Mutating a nanobody against an archaeal Roadblock/LAMTOR2 domain-containing protein

The target was a Roadblock/LAMTOR2 domain-containing protein from Archaea: MTTKAELYLKALSDLEKSTGDVISTAIITHDGLIMASTKSDIMHRETFAAYGAATFKRADETIEELTGDNIDTLLYESKTKRVVTVRAGEYALLIVLTGKNVNIGMVLMNAQNTALKIKEL

The starting nanobody, numbered sequentially rather than by an antibody scheme, was: QVQLVETGGGLVQPGGSLKLSCAASGSTISNYVVGWYRQAPGKQRELVATMFTDGRTYSEDSVKGRFTISRDNAKNTVYLQMNSLKPEDTAVYYCNALSLDSKPKSYWGQGTQVTVSS

Backbone model:
């Protein structure tokens, strides 16, 4: 029997294979609990998920207060790293951490397509 | 800061029911995001159910309609009602409390074994 957790993990694995330079991916609840993750290091997974959800929530609140809109995609970068977070349905966010050796357009397109797949699961 | 103790696991026949309890001490459980996870032998730990801060609940599809998360603030306890149990529900069940203050931190209980066999 294929669980939803297994389907989520496959979607993340496919994203990693198609994108390149992916350091970590996770599907998380909007409150920061992990639904699926490709990383086995639980301490880094929990921190990544919790901060990722909090960051997305703050950005969403900021845009809503200023414009009345809600975000679908959040992107932020350091000198060496990139994080893309995409709304993946009512309960979930997709969060992707990459280096900068991959085209930003490819990361965005692949993450958004994967979030659509997660939304329909 | 918060200590979590799961109870209520055990051996049950397919189709049976169990109610798991996650008793919290040292802090008020309603200040945390709480989820139930399970881990079968050789499998990754997976989220089974959670209660969002806005009152909505989430349950993983394989348990949807069968498992219900709830909270009793007076007893500082979170529950997982498990109905129509199947052999594939066999796992150690863990309660997790996530603090969302300035530095997020996750707290885990020791786990309680649920075994569903005929």
């Amino acid at each position: 029997m294929t669980t939803k957790a297994e389907l989520y993990l496959k979607a993340l694995s496919d994203l990693e294979k198609s994108t390149g330079d992916v350091i970590s991916t996770a599907i998380i609840t909007h409150d920061g609990l992990i639904m699926a993750s490709t990383k086995s290091d639980i301490m880094h997974r929990e921190t990544f998920a919790a901060y990722g959800a909090a960051t997305f929530k703050r950005a969403d609140e900021t845009i809503e207060e200023l414009t009345g809109d809600n975000i679908d995609t959040l992107l932020y970068e350091s000198k060496t790293k990139r994080v893309v977070t995409v709304r993946a349905g009512e309960y979930a966010l997709l969060i992707v951490l990459t280096g900068k050796n991959v085209n930003i357009g490819m990361v965005l397109m692949n993450a958004q397509n994967t979030a659509l797949k997660i939304k329909e699961l | 800061q918060v200590q979590l103790v799961e109870t209520g696991g055990g051996l049950v026949q397919p189709g049976g029911s169990l109610k798991l309890s996650c008793a919290a001490s040292g802090s008020t459980i309603s200040n945390y995001v709480v989820g139930w996870y399970r881990q079968a032998p050789g499998k990754q730990r997976e989220l089974v159910a959670t209660m969002f801060t806005d009152g909505r609940t989430y349950s993983e599809d394989s348990v949807k309609g069968r498992f219900t998360i709830s909270r009793d603030n007076a007893k500082n306890t979170v529950y997982l009602q498990m109905n129509s149990l199947k052999p594939e529900d066999t796992a150690v069940y863990y309660c997790n409390a996530l603090s969302l203050d300035s530095k997020p931190k996750s707290y885990w209980g020791q786990g309680t074994q649920v075994t569903v066999s005929s």

All structures and binding outcomes described here were computed, not measured.

The first candidate carried K103Q, replacing a CDR3 lysine that only grazed target Y51. Predicted target engagement fell sharply relative to the starting design, which remained the current lead. No reliable binding pose emerged. Glutamine removed a positive charge, but the lysine's faint contact did not explain so large a loss.

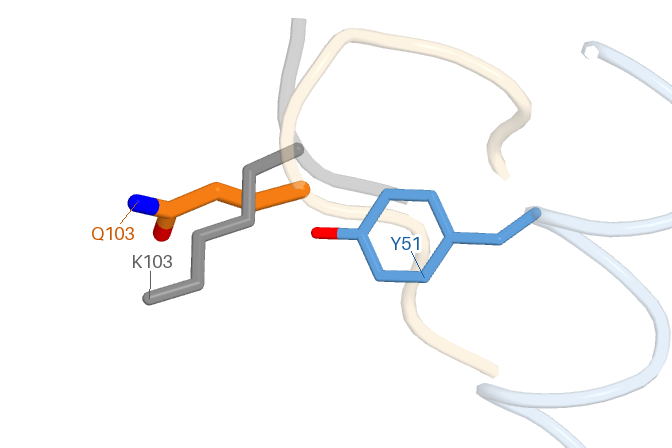
K103Q beside target Y51, with the old side chain in gray, the new one in orange and target residues in blue. In every panel, a dashed line is a polar contact in that particular model; the text counts only contacts that most of the models share.

In CDR2, R56G removed an arginine that lay at the edge of contact with target E90 and Y91. By the model's reckoning, the variant was a far weaker binder than the current lead and could not be placed with confidence. Glycine may have sacrificed an attraction to the acidic E90 while also loosening the loop.

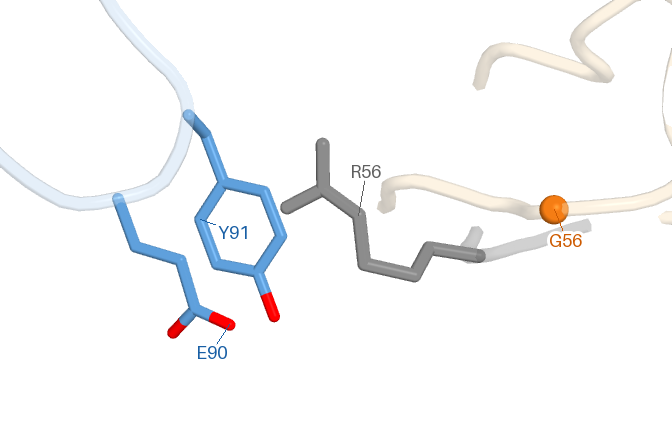
R56G laid onto the earlier pose, with target E90 and Y91.

The mutation L98Y altered a CDR3 leucine that rested against target G32, L33 and A50. Following this change, predicted binding was reduced, and the pose became uncertain. That small, nonpolar patch probably accommodated leucine more readily than a longer ring tipped with a hydroxyl.

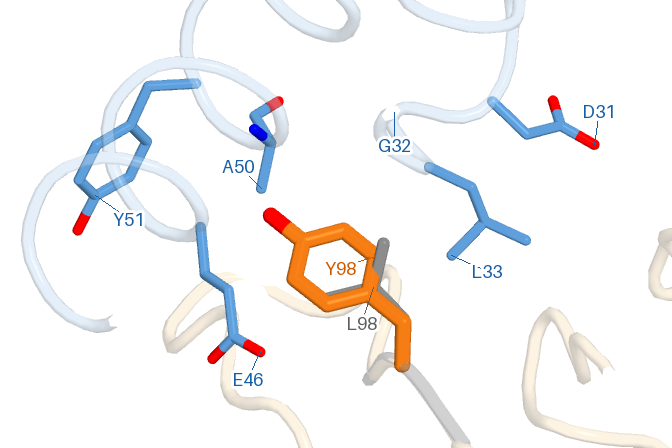
L98Y laid onto the earlier pose, with target D31, G32, L33, E46, A50 and Y51.

K103P returned to the CDR3 lysine that skimmed target Y51. This mutation was judged neutral for predicted binding and was not retained. The nanobody took a different pose, with the proline against target Y91. Because proline restricts the backbone, it may have favored another way of docking, so the tie did not show that lysine was dispensable in the original pose.

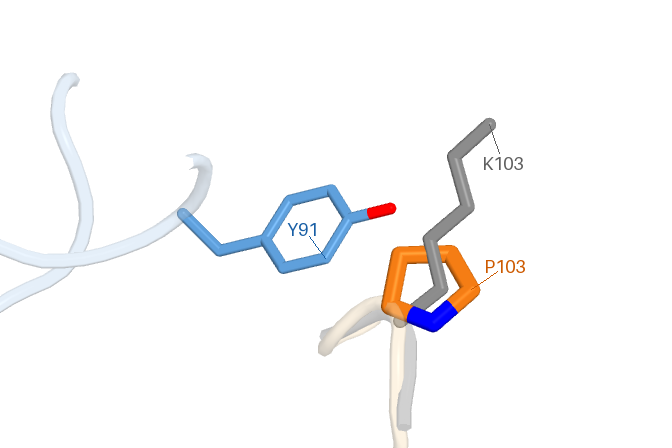
K103P with target Y91, the old binder laid onto the new pose.

In CDR1, V33I added a methylene group to a valine nestled against target D31 and L33. The computed effect on engagement was a steep decline, with no dependable pose. Since both side chains are hydrophobic and beta-branched, the result suggested a site with little room to spare.

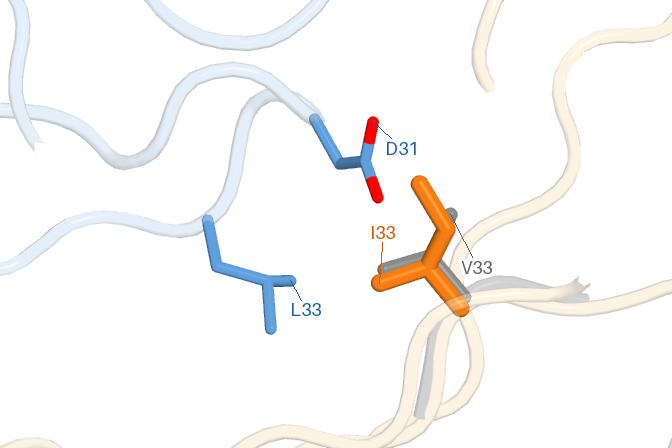
V33I laid onto the earlier pose, with target D31 and L33.

K103M put an uncharged, flexible chain in place of the lysine near target Y51. The model rated this variant far below the current lead and found no convincing pose. As with glutamine, a similar shape was not enough. Lysine's charge may have mattered in the original pose, although no contact demonstrated this.

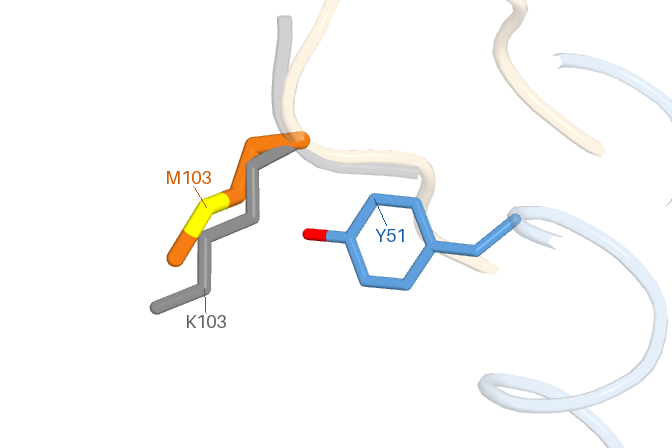
K103M laid onto the earlier pose, with target Y51.

The neighboring mutation S102G removed a CDR3 side chain that also just brushed target Y51. Predicted binding weakened. The nanobody docked differently, with the glycine backbone hydrogen-bonded to target K4. Added flexibility may have made the loop less able to hold its original shape.

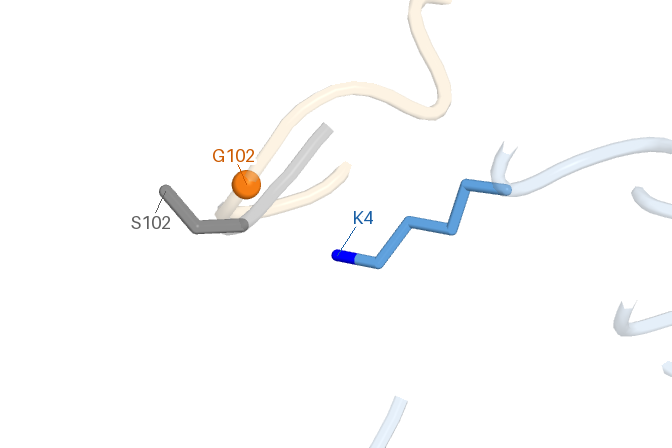
S102G with target K4, the old binder laid onto the new pose.

L100F enlarged a CDR3 leucine that made only glancing contact with target D31. The prediction counted this a heavy loss for binding, and no pose was well supported. A rigid ring may have fitted poorly beside the target's loop, though the original contact offered little evidence.

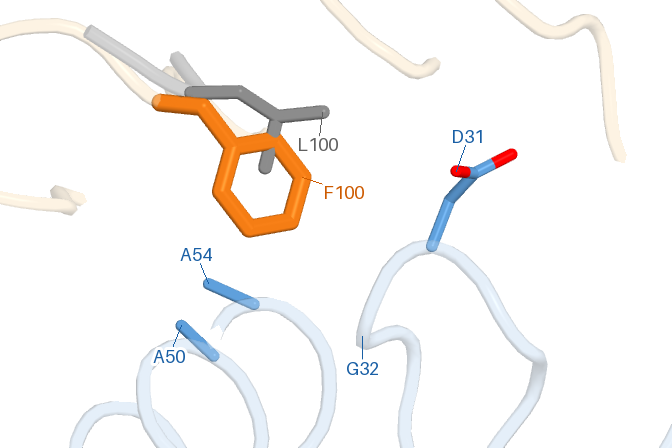
L100F with target D31, G32, A50 and A54.

G35Q introduced a side chain at a CDR1 glycine that lay just within reach of target L33. Modelled engagement dropped far below that of the current lead, again without a trustworthy pose. The absence of a side chain had plausibly left room for L33, which a polar glutamine would crowd.

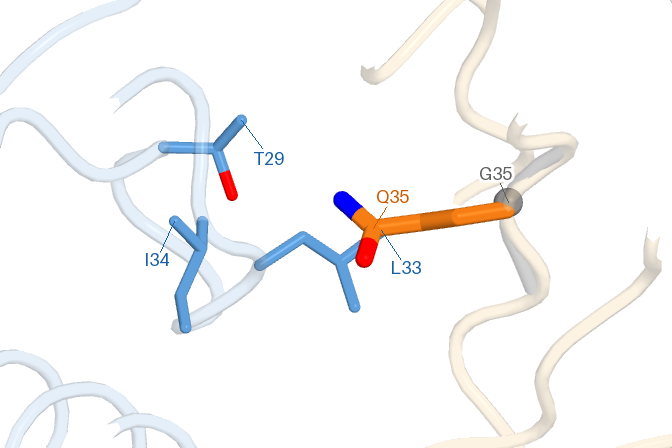
G35Q laid onto the earlier pose, with target T29, L33 and I34.

In CDR2, F52N replaced a phenylalanine that lay across target T29, H30, D31 and Y91. By the model's estimate, this variant was the stronger binder, and it became the current lead. Asparagine touched only D31, and the backbone hydrogen bond from nanobody T53 to that residue disappeared. These losses did not explain the gain, but the broad, rigid ring may have been an awkward fit.

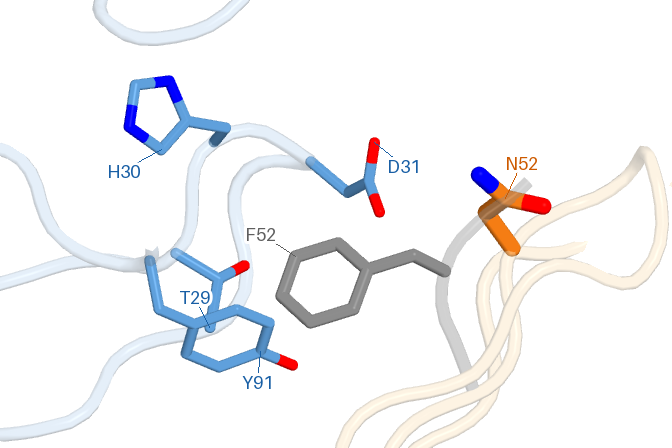
F52N with target T29, H30, D31 and Y91.

N52R then exchanged that asparagine, which sat against target D31, for a long, positively charged residue. Predicted binding was essentially unaltered, so asparagine stayed. Arginine kept the contact and formed a salt bridge with D31, but it also approached the positive charge of target K57. The attraction and repulsion may have cancelled.

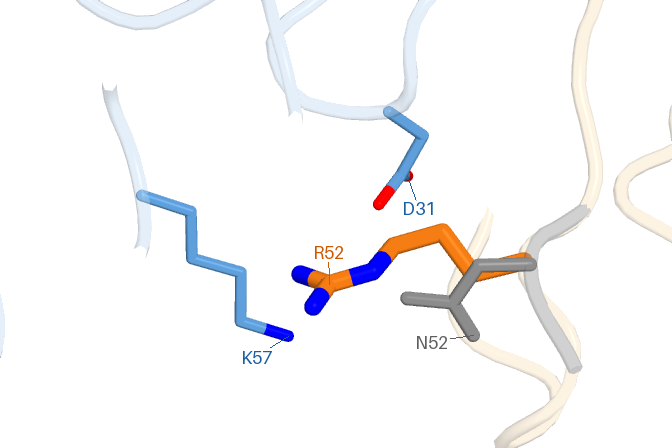
N52R with target D31 and K57.

Y58S shortened a CDR2 tyrosine that leaned on target Y91. In the prediction, the mutation was neutral for binding, and it was not carried forward. Serine made no persistent contact with the target, implying that this aromatic contact contributed little in the current lead.

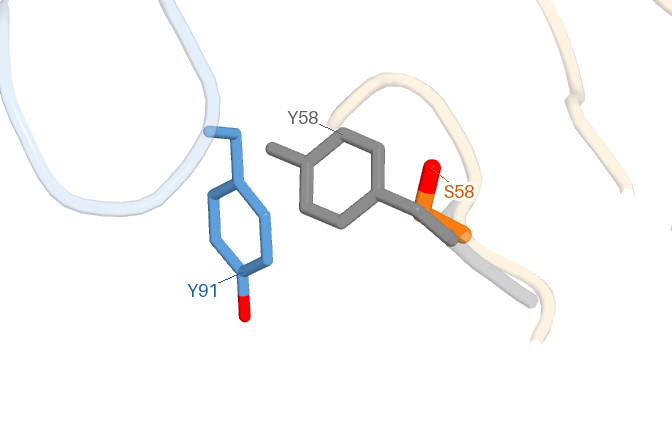
Y58S with target Y91.

S106Y placed an aromatic ring at a CDR3 serine that touched target E46. Predicted engagement improved, and the candidate became the current lead. The tyrosine lay against target L33, I34 and E46 and hydrogen-bonded to the backbone of G32 and I34. Elsewhere, nanobody E60 lost a salt bridge with target K4, and nanobody L98 lost contact with target A50. Covering nonpolar surface while pairing with the loop's backbone apparently outweighed those losses.

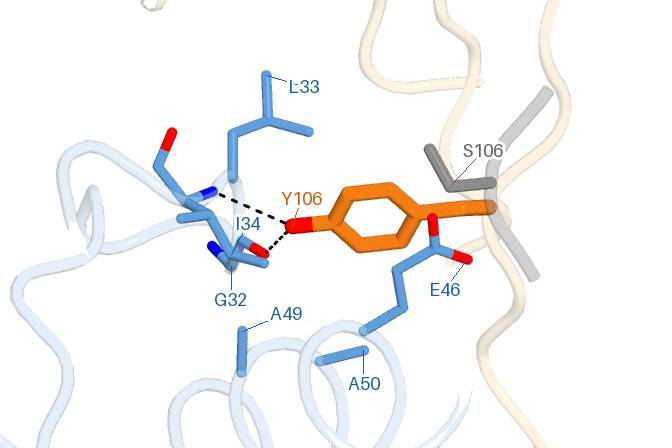
S106Y with target G32, L33, I34, E46, A49 and A50.

P104Y changed a CDR3 proline that sat against A50 and Y51 in a target helix. The model considered the variant about as good a binder as the current lead, and proline was kept. Tyrosine preserved those contacts and also reached target A54. The added surface may have been offset by the loss of proline's rigidity.

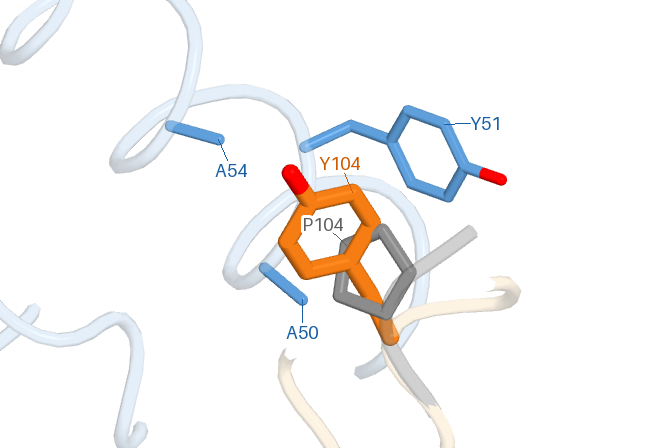
P104Y with target A50, Y51 and A54.

N52L substituted a nonpolar residue of similar size for the CDR2 asparagine, which by then scarcely reached target D31. Following this mutation, predicted binding was enhanced, and the candidate became the current lead. Leucine settled against target T29 and Y91, while nanobody T53 regained its backbone hydrogen bond to D31 and added further hydrogen bonding and packing there. Leucine seemed to supply the nonpolar contact that asparagine and arginine lacked, without phenylalanine's bulk.

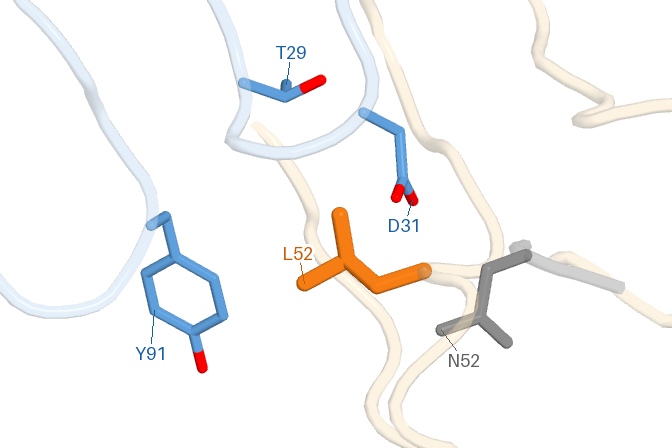
N52L with target T29, D31 and Y91.

T50V swapped the hydroxyl of a CDR2 threonine, which rested on target L33, for a methyl group. This was predicted to be a loss for binding, and threonine was retained. Valine still touched L33, and nanobody Y58 gained contact with target T29. However, nanobody L52 left target Y91, and T53 lost its hydrogen bonds to target D31. The hydroxyl may therefore have helped to position CDR2.

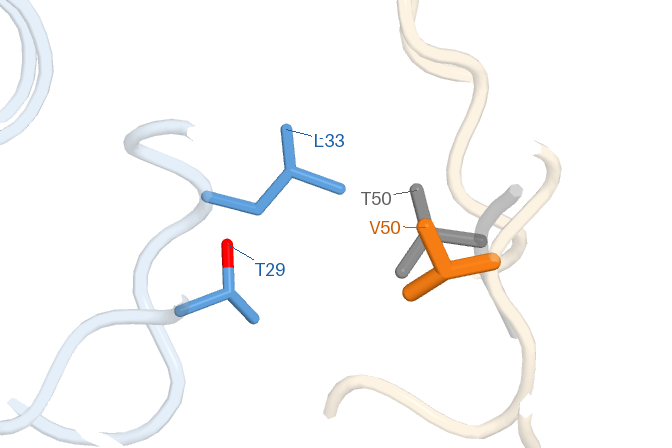
T50V with target T29 and L33.

The best design overall combined F52L, reached by way of asparagine, with S106Y. It was predicted to bind far better than the starting nanobody, with a confidently modelled interface.

Its sequence was: QVQLVETGGGLVQPGGSLKLSCAASGSTISNYVVGWYRQAPGKQRELVATMLTDGRTYSEDSVKGRFTISRDNAKNTVYLQMNSLKPEDTAVYYCNALSLDSKPKYYWGQGTQVTVSS

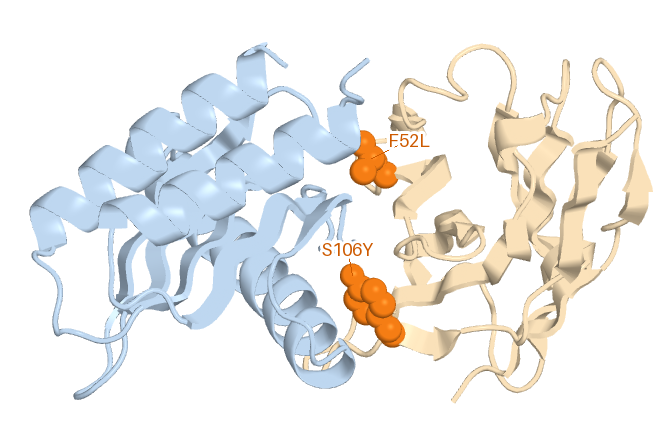
The final complex, with the target in pale blue, the nanobody in pale orange and side chains that differ from the start as orange spheres.

Taken together, the predictions favored a binder that enclosed the target loop from D31 to I34. Target L33 was surrounded by nanobody V33, L47, T50, L98 and Y106, while the loop's polar groups took hydrogen bonds from nanobody T53 at D31, Y37 at the I34 backbone, and Y106 at the G32 and I34 backbone. The preferred gains came from a medium-sized aliphatic residue at nanobody position 52, facing target T29 and Y91, and a ring with a hydrogen-bonding tip at position 106.

Around this center, nanobody R56 formed a salt bridge with target E90, D61 formed another with target K4, and W108 hydrogen-bonded to target E46, although only R56 among these was tested. Nanobody positions 58 and 104 tolerated the substitutions tried. The predictions disfavored extra bulk at nanobody positions 33, 35, 98 and 100, glycine at 56 or 102, glutamine or methionine at 103, and loss of the hydroxyl at 50. Overall, they favored close fit and backbone hydrogen bonding over simply enlarging side chains.